# Editing a minibinder against a cyanobacterial AIG2-like protein

The surface this binder comes to cover is a patchwork of loops, short stretches of helix and a bit of strand. It belongs to a gamma-glutamylcyclotransferase AIG2-like domain-containing protein from Cyanophyceae, and the sequence here may be just one domain of it.

Target sequence: MYRKLFSLPESGDKCHVFVYGTLKPEESNFEQYCANEIIAMQPAIAYGELFVLPMGYPAIVIDGGVQSAVYGYLFTFASDDILEALDELEEYQCDRAASENLYNRQQIEVFDYDKQTLGLAWIYCMDSTQVINLGGISQPSGIWTKD

The starting design, a helical minibinder of 77 residues: MSEEEFRRAERLFEENPEIGELAERLADEYLRTGDLIAVIIELRRFLRRNQGASLEEIMKYERAFYIRVQYRLRQAQ

Structure prediction before any mutation:
């Protein structure tokens, strides 16, 4: 019994998430979802195009042809258990068609400010069609804040 | 934002009184707290859970809610 629970897959797999919006420190969802769960965080960059939606929250488009620096944080969690809560927040379900999810998550490579890879991380991104339908406005700075 | 946009948004809420009642409470909460994202998240959860809304429907009501709050902010100035 105990040795089965000891197996490496249960104990060894940290979860890395790149956050660029409301989950960032000092933003509205950090305390509820991240503050007590993260085991490490650091500033990081992902490449894509950042948009601000009229409702005031951001979206990154990864596969839309624009590859600009988007500034955020790489969070490390002890396991992927955190994804259940984050998926709910982002209106993502793996069993639901991608077109019915507000955000979808994928693994992407993230970088530090010296452009050195930090490895793969989960990111919640939006399809360019969805961004257009919601009236998103490009944020060329690559930085979103609630201001 | 035009009065036409506001009227269209309000008709959407009139067609669905339960959603309209929630939207009114959330708009009041936003004006009190300044936290637009929190009230939008509450609206989304209600639409999925209580109404079984598709993403298209969620986007439609979110936009309508945003229009309502922008209109009220301009009237308050």

Nothing here is measured in a lab: every structure and outcome is a computed prediction. Each mutant edits the running best, initially the starting design, which the model cannot place reliably on the target.

## 1. Arg44 to Gly

Binder Arg44, in helix 3, has no dependable contacts to begin with. With glycine there, the mutant is predicted to underperform the running best. Its placement is also uncertain, though glycine may destabilize the helix.

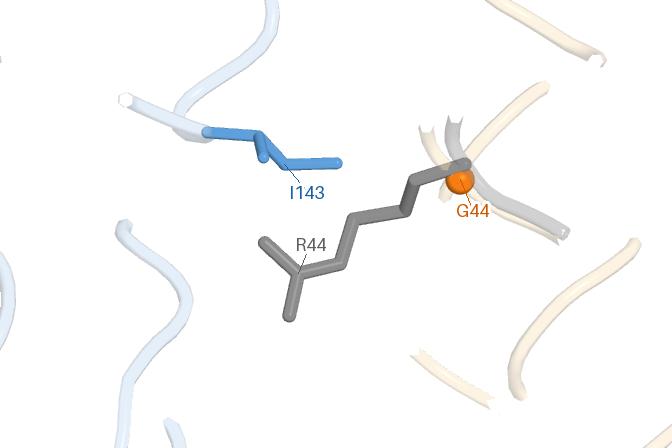
Arg44 to Gly, superimposed near target Ile143, with the old side chain gray, the new one orange and target residues blue. Here and below, any dashes link polar atoms that lie close in one sampled model; the text counts only contacts that most of the models share.

## 2. Met59 to Val

Binder Met59, in helix 4, likewise has no established partner. Given the shorter, branched valine, predicted binding stays about level. Neither version docks convincingly, and methionine stays.

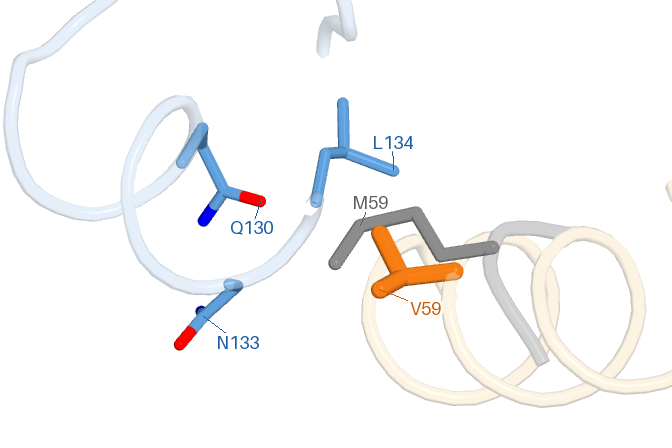
Met59 to Val, with target Gln130, Asn133 and Leu134.

## 3. Arg45 to Met and Arg63 to Ala

These edits remove positive charges, whose partners are unknown, from binder helices 3 and 4. With both applied, binding is expected to be reduced. No reliable complex emerges to explain why.

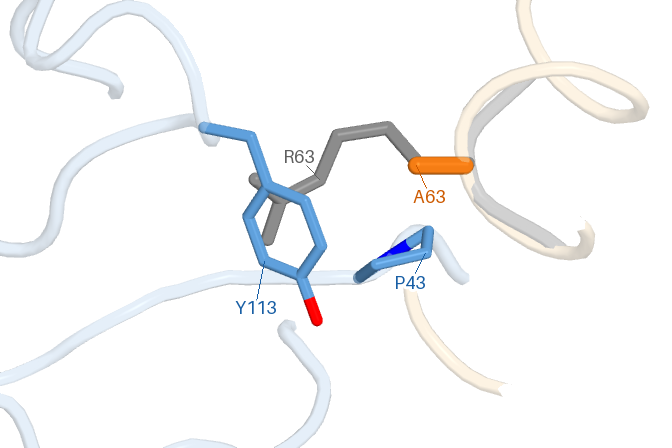
Arg63 to Ala, superimposed near target Pro43 and Tyr113.

## 4. Leu36 to Gln and Arg44 to Lys

Both binder residues lie in helix 3, with no trustworthy contacts. Per the model, the pair probably lowers affinity. One edit adds polarity and the other keeps a positive charge, but the docking remains uncertain and neither can be singled out.

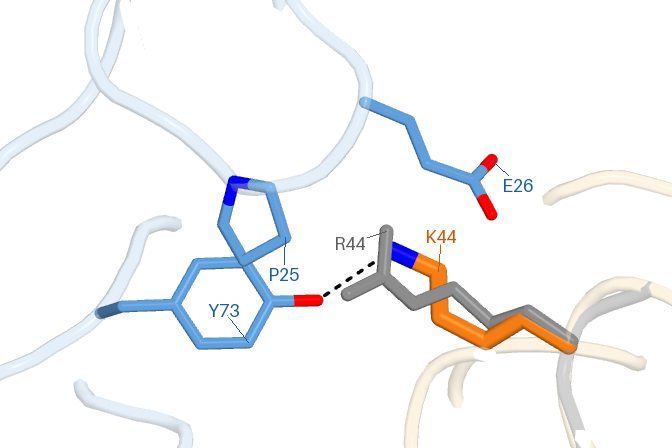
Arg44 to Lys, superimposed near target Pro25, Glu26 and Tyr73.

## 5. Ile40 to Leu and Leu55 to Glu

Binder Ile40 in helix 3 and Leu55 in helix 4 have no defined partners at this stage. The mutant is predicted to underperform the running best. Charging a hydrophobic position could be costly, but there is no settled interface to confirm it.

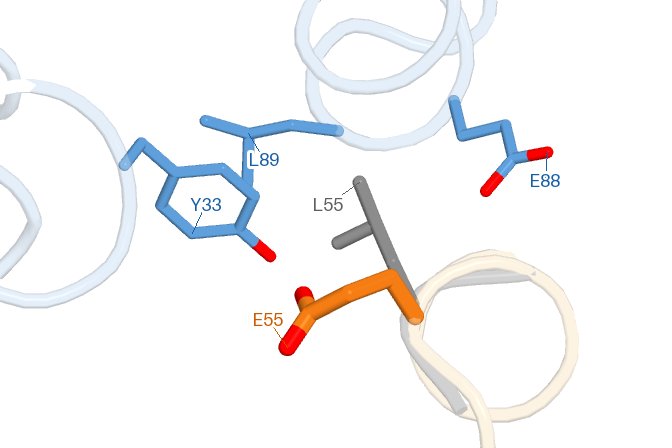
Leu55 to Glu, superimposed near target Tyr33, Glu88 and Leu89.

## 6. Gln51 to Leu

Binder Gln51 sits late in helix 3, its contacts unresolved. Given leucine, predicted binding rises, and this mutant becomes the running best. Leu51 makes no consistent contact with the target, so any explanation is indirect: perhaps it steadies the binder's own fold.

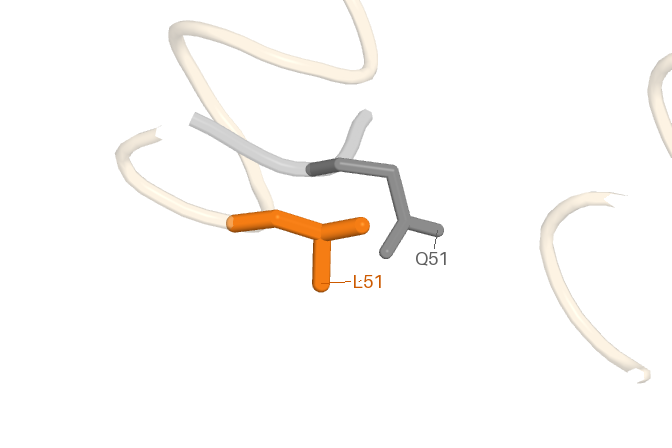
Gln51 to Leu, with no target residue close enough to draw.

## 7. Leu22 to Lys and Leu36 to Met

Neither binder Leu22 in helix 2 nor Leu36 in helix 3 consistently touches the target. With both edits applied, modelled binding is greatly enhanced, and both join the running best.

Lys22 still has no steady partner, while Met36 rests against target Met55. Elsewhere, binder Arg44 now meets target Leu102, binder Leu55 and Met59 reach target Gln130, and binder Arg45 loses a salt bridge to target Glu88. Methionine's longer, flexible side chain may help seat the helices, though Lys22 could contribute too.

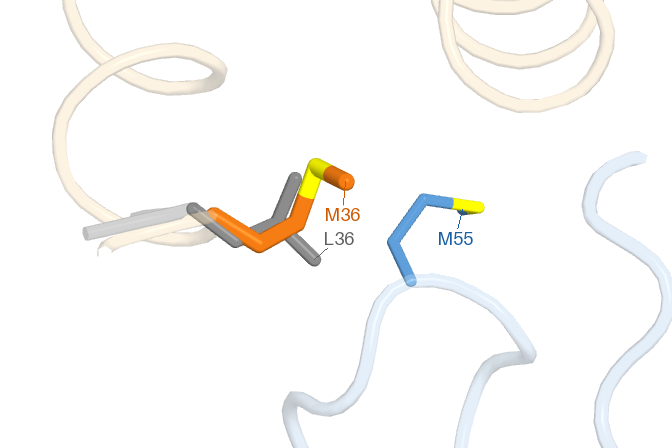
Leu36 to Met, superimposed near target Met55.

## 8. Ile40 to Thr and Glu62 to Asp

Binder Ile40 and Glu62, on helices 3 and 4, both press against target Met55 and Tyr57, and Glu62 hydrogen-bonds to that tyrosine. Per the model, these edits probably lower affinity sharply. The binder no longer docks reliably. Threonine offers less hydrophobic surface and aspartate less reach, so either could undermine this patch.

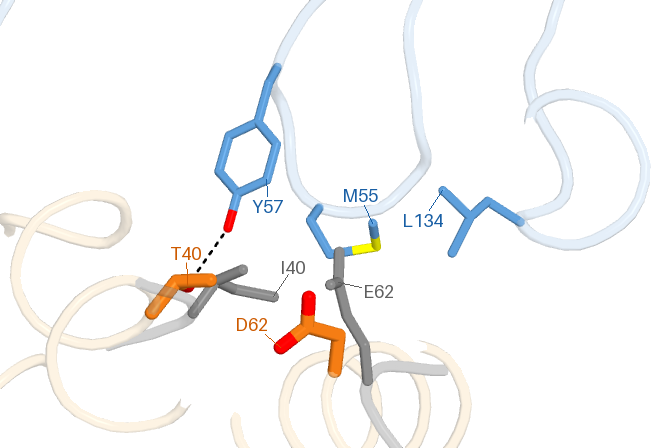
Glu62 to Asp and Ile40 to Thr, with target Met55, Tyr57 and Leu134.

## 9. Leu55 to Ile

Binder Leu55 nestles among target Glu100, Asn101, Leu102 and Gln130, with a backbone hydrogen bond to Glu100. The isoleucine mutant is predicted to underperform the running best. It keeps the hydrogen bond and the packing against Glu100 and Leu102, but loses Asn101 and Gln130. Since the two residues are isomers, shape is the likely issue: branching nearer the backbone seems to fill this site less well.

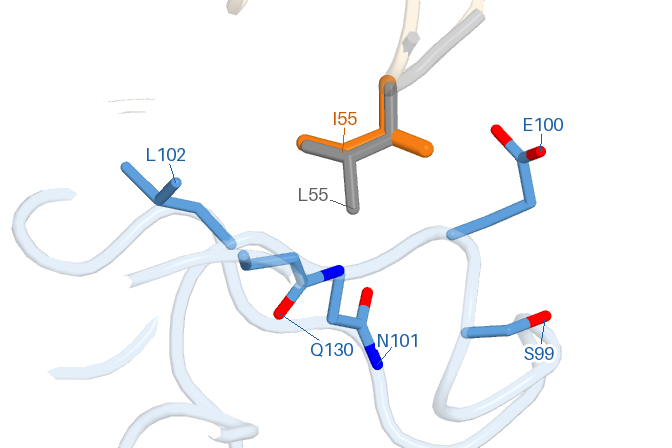
Leu55 to Ile, with target Glu100, Asn101, Leu102 and Gln130.

## 10. Ile41 to Thr

Binder Ile41, in helix 3, only grazes target Asn29 and Leu89. Given threonine, predicted binding drops. Just a light touch on Leu89 remains. So small a change in contacts explains little, but polar threonine may suit both that leucine and the helix less well.

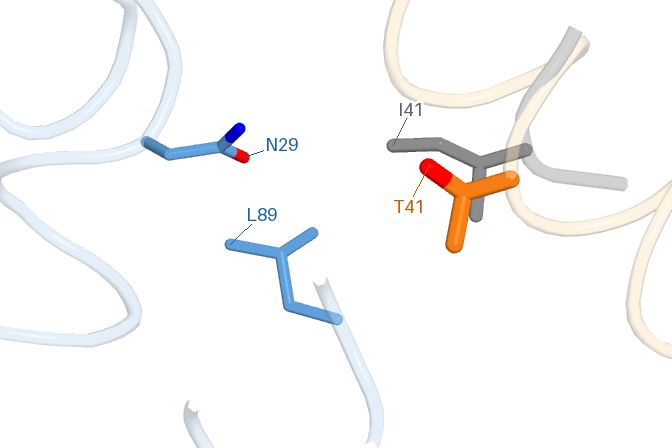
Ile41 to Thr, with target Asn29 and Leu89.

## 11. Leu55 to Tyr and Arg63 to His

Binder Leu55 occupies its niche beside target Leu102, while binder Arg63 lies against target Leu134 and hydrogen-bonds to the backbone of Asn133. With both edits applied, binding is expected to be much reduced. The model finds no dependable placement. Tyrosine may be too bulky for the niche, although histidine's effect cannot be separated out.

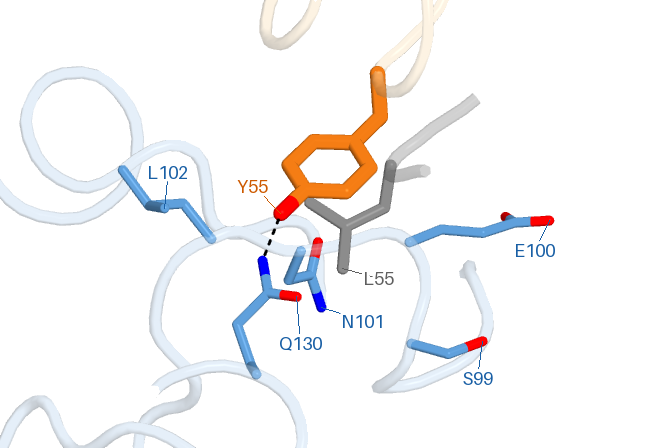
Leu55 to Tyr, with target Glu100, Asn101, Leu102 and Gln130.

## 12. Ile37 to Phe and Leu55 to Tyr

Aromatic rings replace binder Ile37, which touches target Thr22 from helix 3, and binder Leu55 in its niche. Per the model, this probably lowers affinity steeply. Docking again becomes uncertain. Tyr55 is shared with the previous mutant, which strengthens the suspicion of crowding without isolating it.

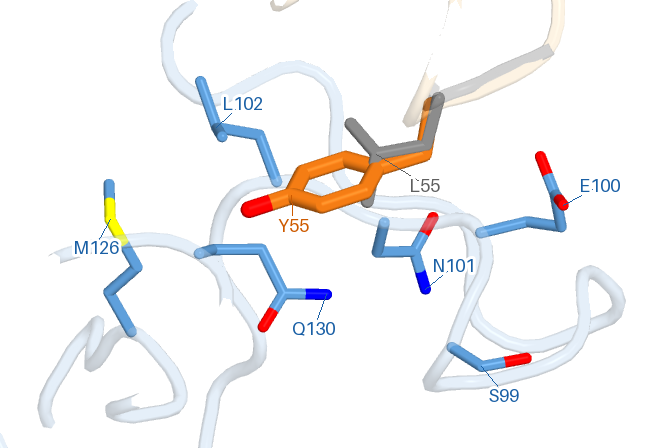
Leu55 to Tyr, superimposed near target Glu100, Leu102, Met126 and Gln130.

## 13. Arg63 to Val

Binder Arg63 contacts target Leu134 and hydrogen-bonds to the backbone of target Asn133. The valine mutant is predicted to outperform the running best, and takes its place. Val63 gives up the hydrogen bond but still leans on Leu134. A compact hydrophobic group may suit that leucine better than a long, charged side chain that is costly to immobilize. The earlier alanine and histidine came with other edits, so they offer no clean comparison.

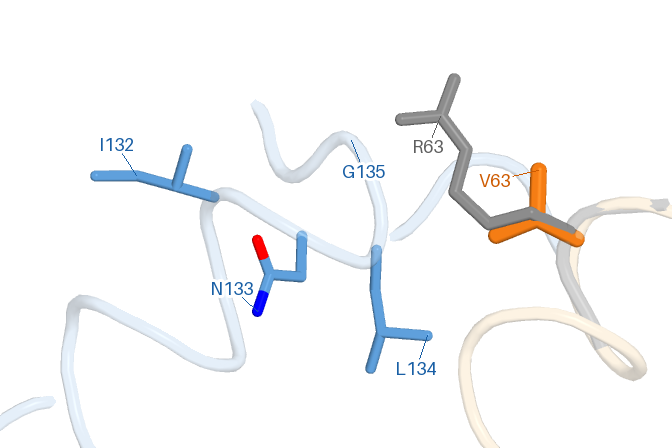
Arg63 to Val, with target Ile132, Asn133, Leu134 and Gly135.

## 14. Ser54 to Thr and Leu55 to Gln

Binder Ser54, in a loop, brushes target Glu100, and neighboring Leu55 fills the site between that residue and target Gln130. Given these edits, predicted binding drops a long way. No reliable docking survives. Glutamine is close to leucine in size, so its polarity is a plausible cause, though Thr54 may share the blame.

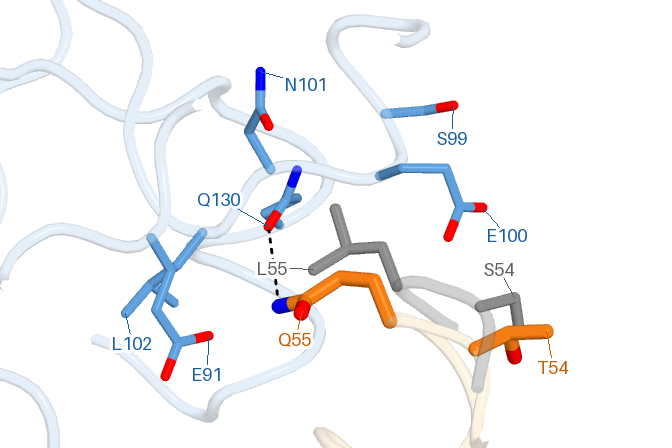
Leu55 to Gln and Ser54 to Thr, with target Glu91, Glu100, Leu102 and Gln130.

## 15. Ile41 to Phe and Tyr66 to Gln

In the current running best, binder Ile41 sits against target Leu89. Binder Tyr66, in helix 4, covers target Pro54 and Met55 and hydrogen-bonds to the proline's backbone. With both replaced, modelled binding is greatly reduced. The complex becomes uncertain, perhaps because glutamine lacks a ring to lay over the proline, or because phenylalanine crowds Leu89.

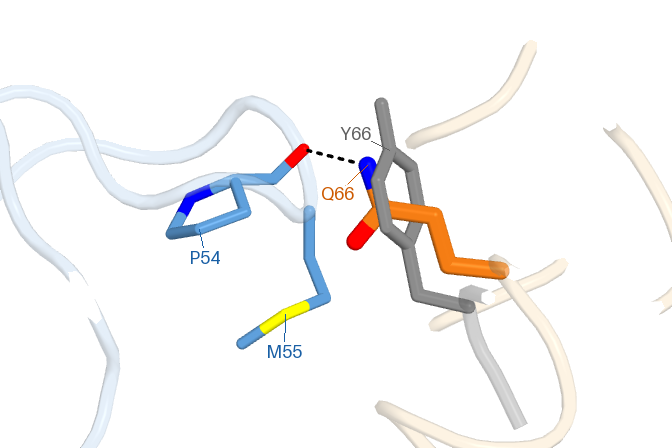
Tyr66 to Gln, with target Pro54 and Met55.

## 16. Met36 to Pro and Leu55 to Glu

Binder Met36 touches target Met55, and binder Leu55 holds the target loop around Glu100. Per the model, the pair probably lowers affinity severely. The binder docks differently, with Pro36 against target Leu5 and Glu55 against target Ile143. Glutamate could be repelled by target Glu100, while proline lacks methionine's reach and may disturb helix 3.

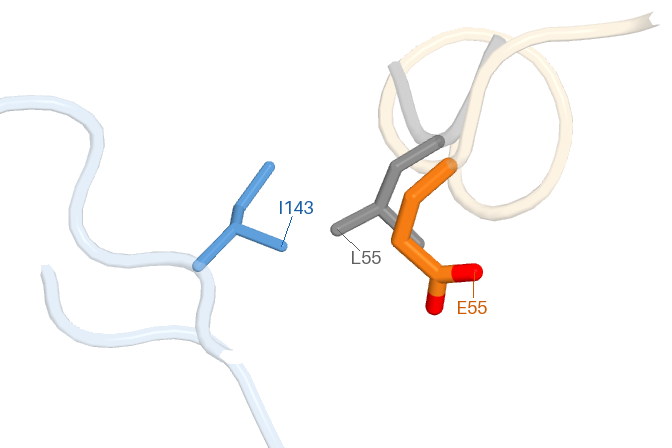
Leu55 to Glu, superimposed near target Ile143.

## What this target wants from a binder

The overall best is mutant 13, which carries Leu22 to Lys, Leu36 to Met, Gln51 to Leu and Arg63 to Val. It is predicted to bind far better than the start, through a confidently modelled interface on helices 3 and 4.

Final sequence: MSEEEFRRAERLFEENPEIGEKAERLADEYLRTGDMIAVIIELRRFLRRNLGASLEEIMKYEVAFYIRVQYRLRQAQ

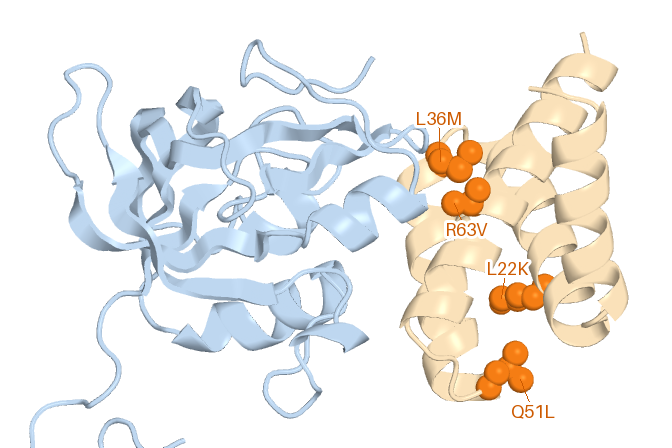
The final complex, with the target pale blue, the binder pale orange and side chains that differ from the start as orange spheres.

The predictions favor leucine at binder position 55, fitted among target Glu100, Asn101, Leu102 and Gln130. Even isoleucine falls short, and every pair of edits placing tyrosine, glutamine or glutamate there fares worse. Further along the helix, binder Met59 spans target Leu102, Gln130, Asn133 and Leu134, and valine is preferred to arginine at binder position 63.

Around target Pro54, Met55 and Tyr57, the favored design supplies hydrophobic cover from Met36, Ile37 and Ile40, while its Glu62 and Tyr66 combine packing with hydrogen bonds. The evidence for these comes from contacts and paired edits. Binder Ile41, beside target Leu89, is preferred to threonine in a direct comparison.

Arginines complete the modelled interface, though none is tested in this arrangement. Binder Arg44 hydrogen-bonds to target Tyr57, binder Arg48 forms salt bridges with target Glu91 and Glu100 despite the nearby target Arg96, and binder Arg49 pairs with target Glu88.

Overall, the predictions favor closely fitted hydrophobic side chains, with Leu51 retained for its apparently indirect benefit. They argue against making the hydrophobic contacts polar, swapping them for bulky rings, or shortening the side chains that reach target Pro54 and Tyr57.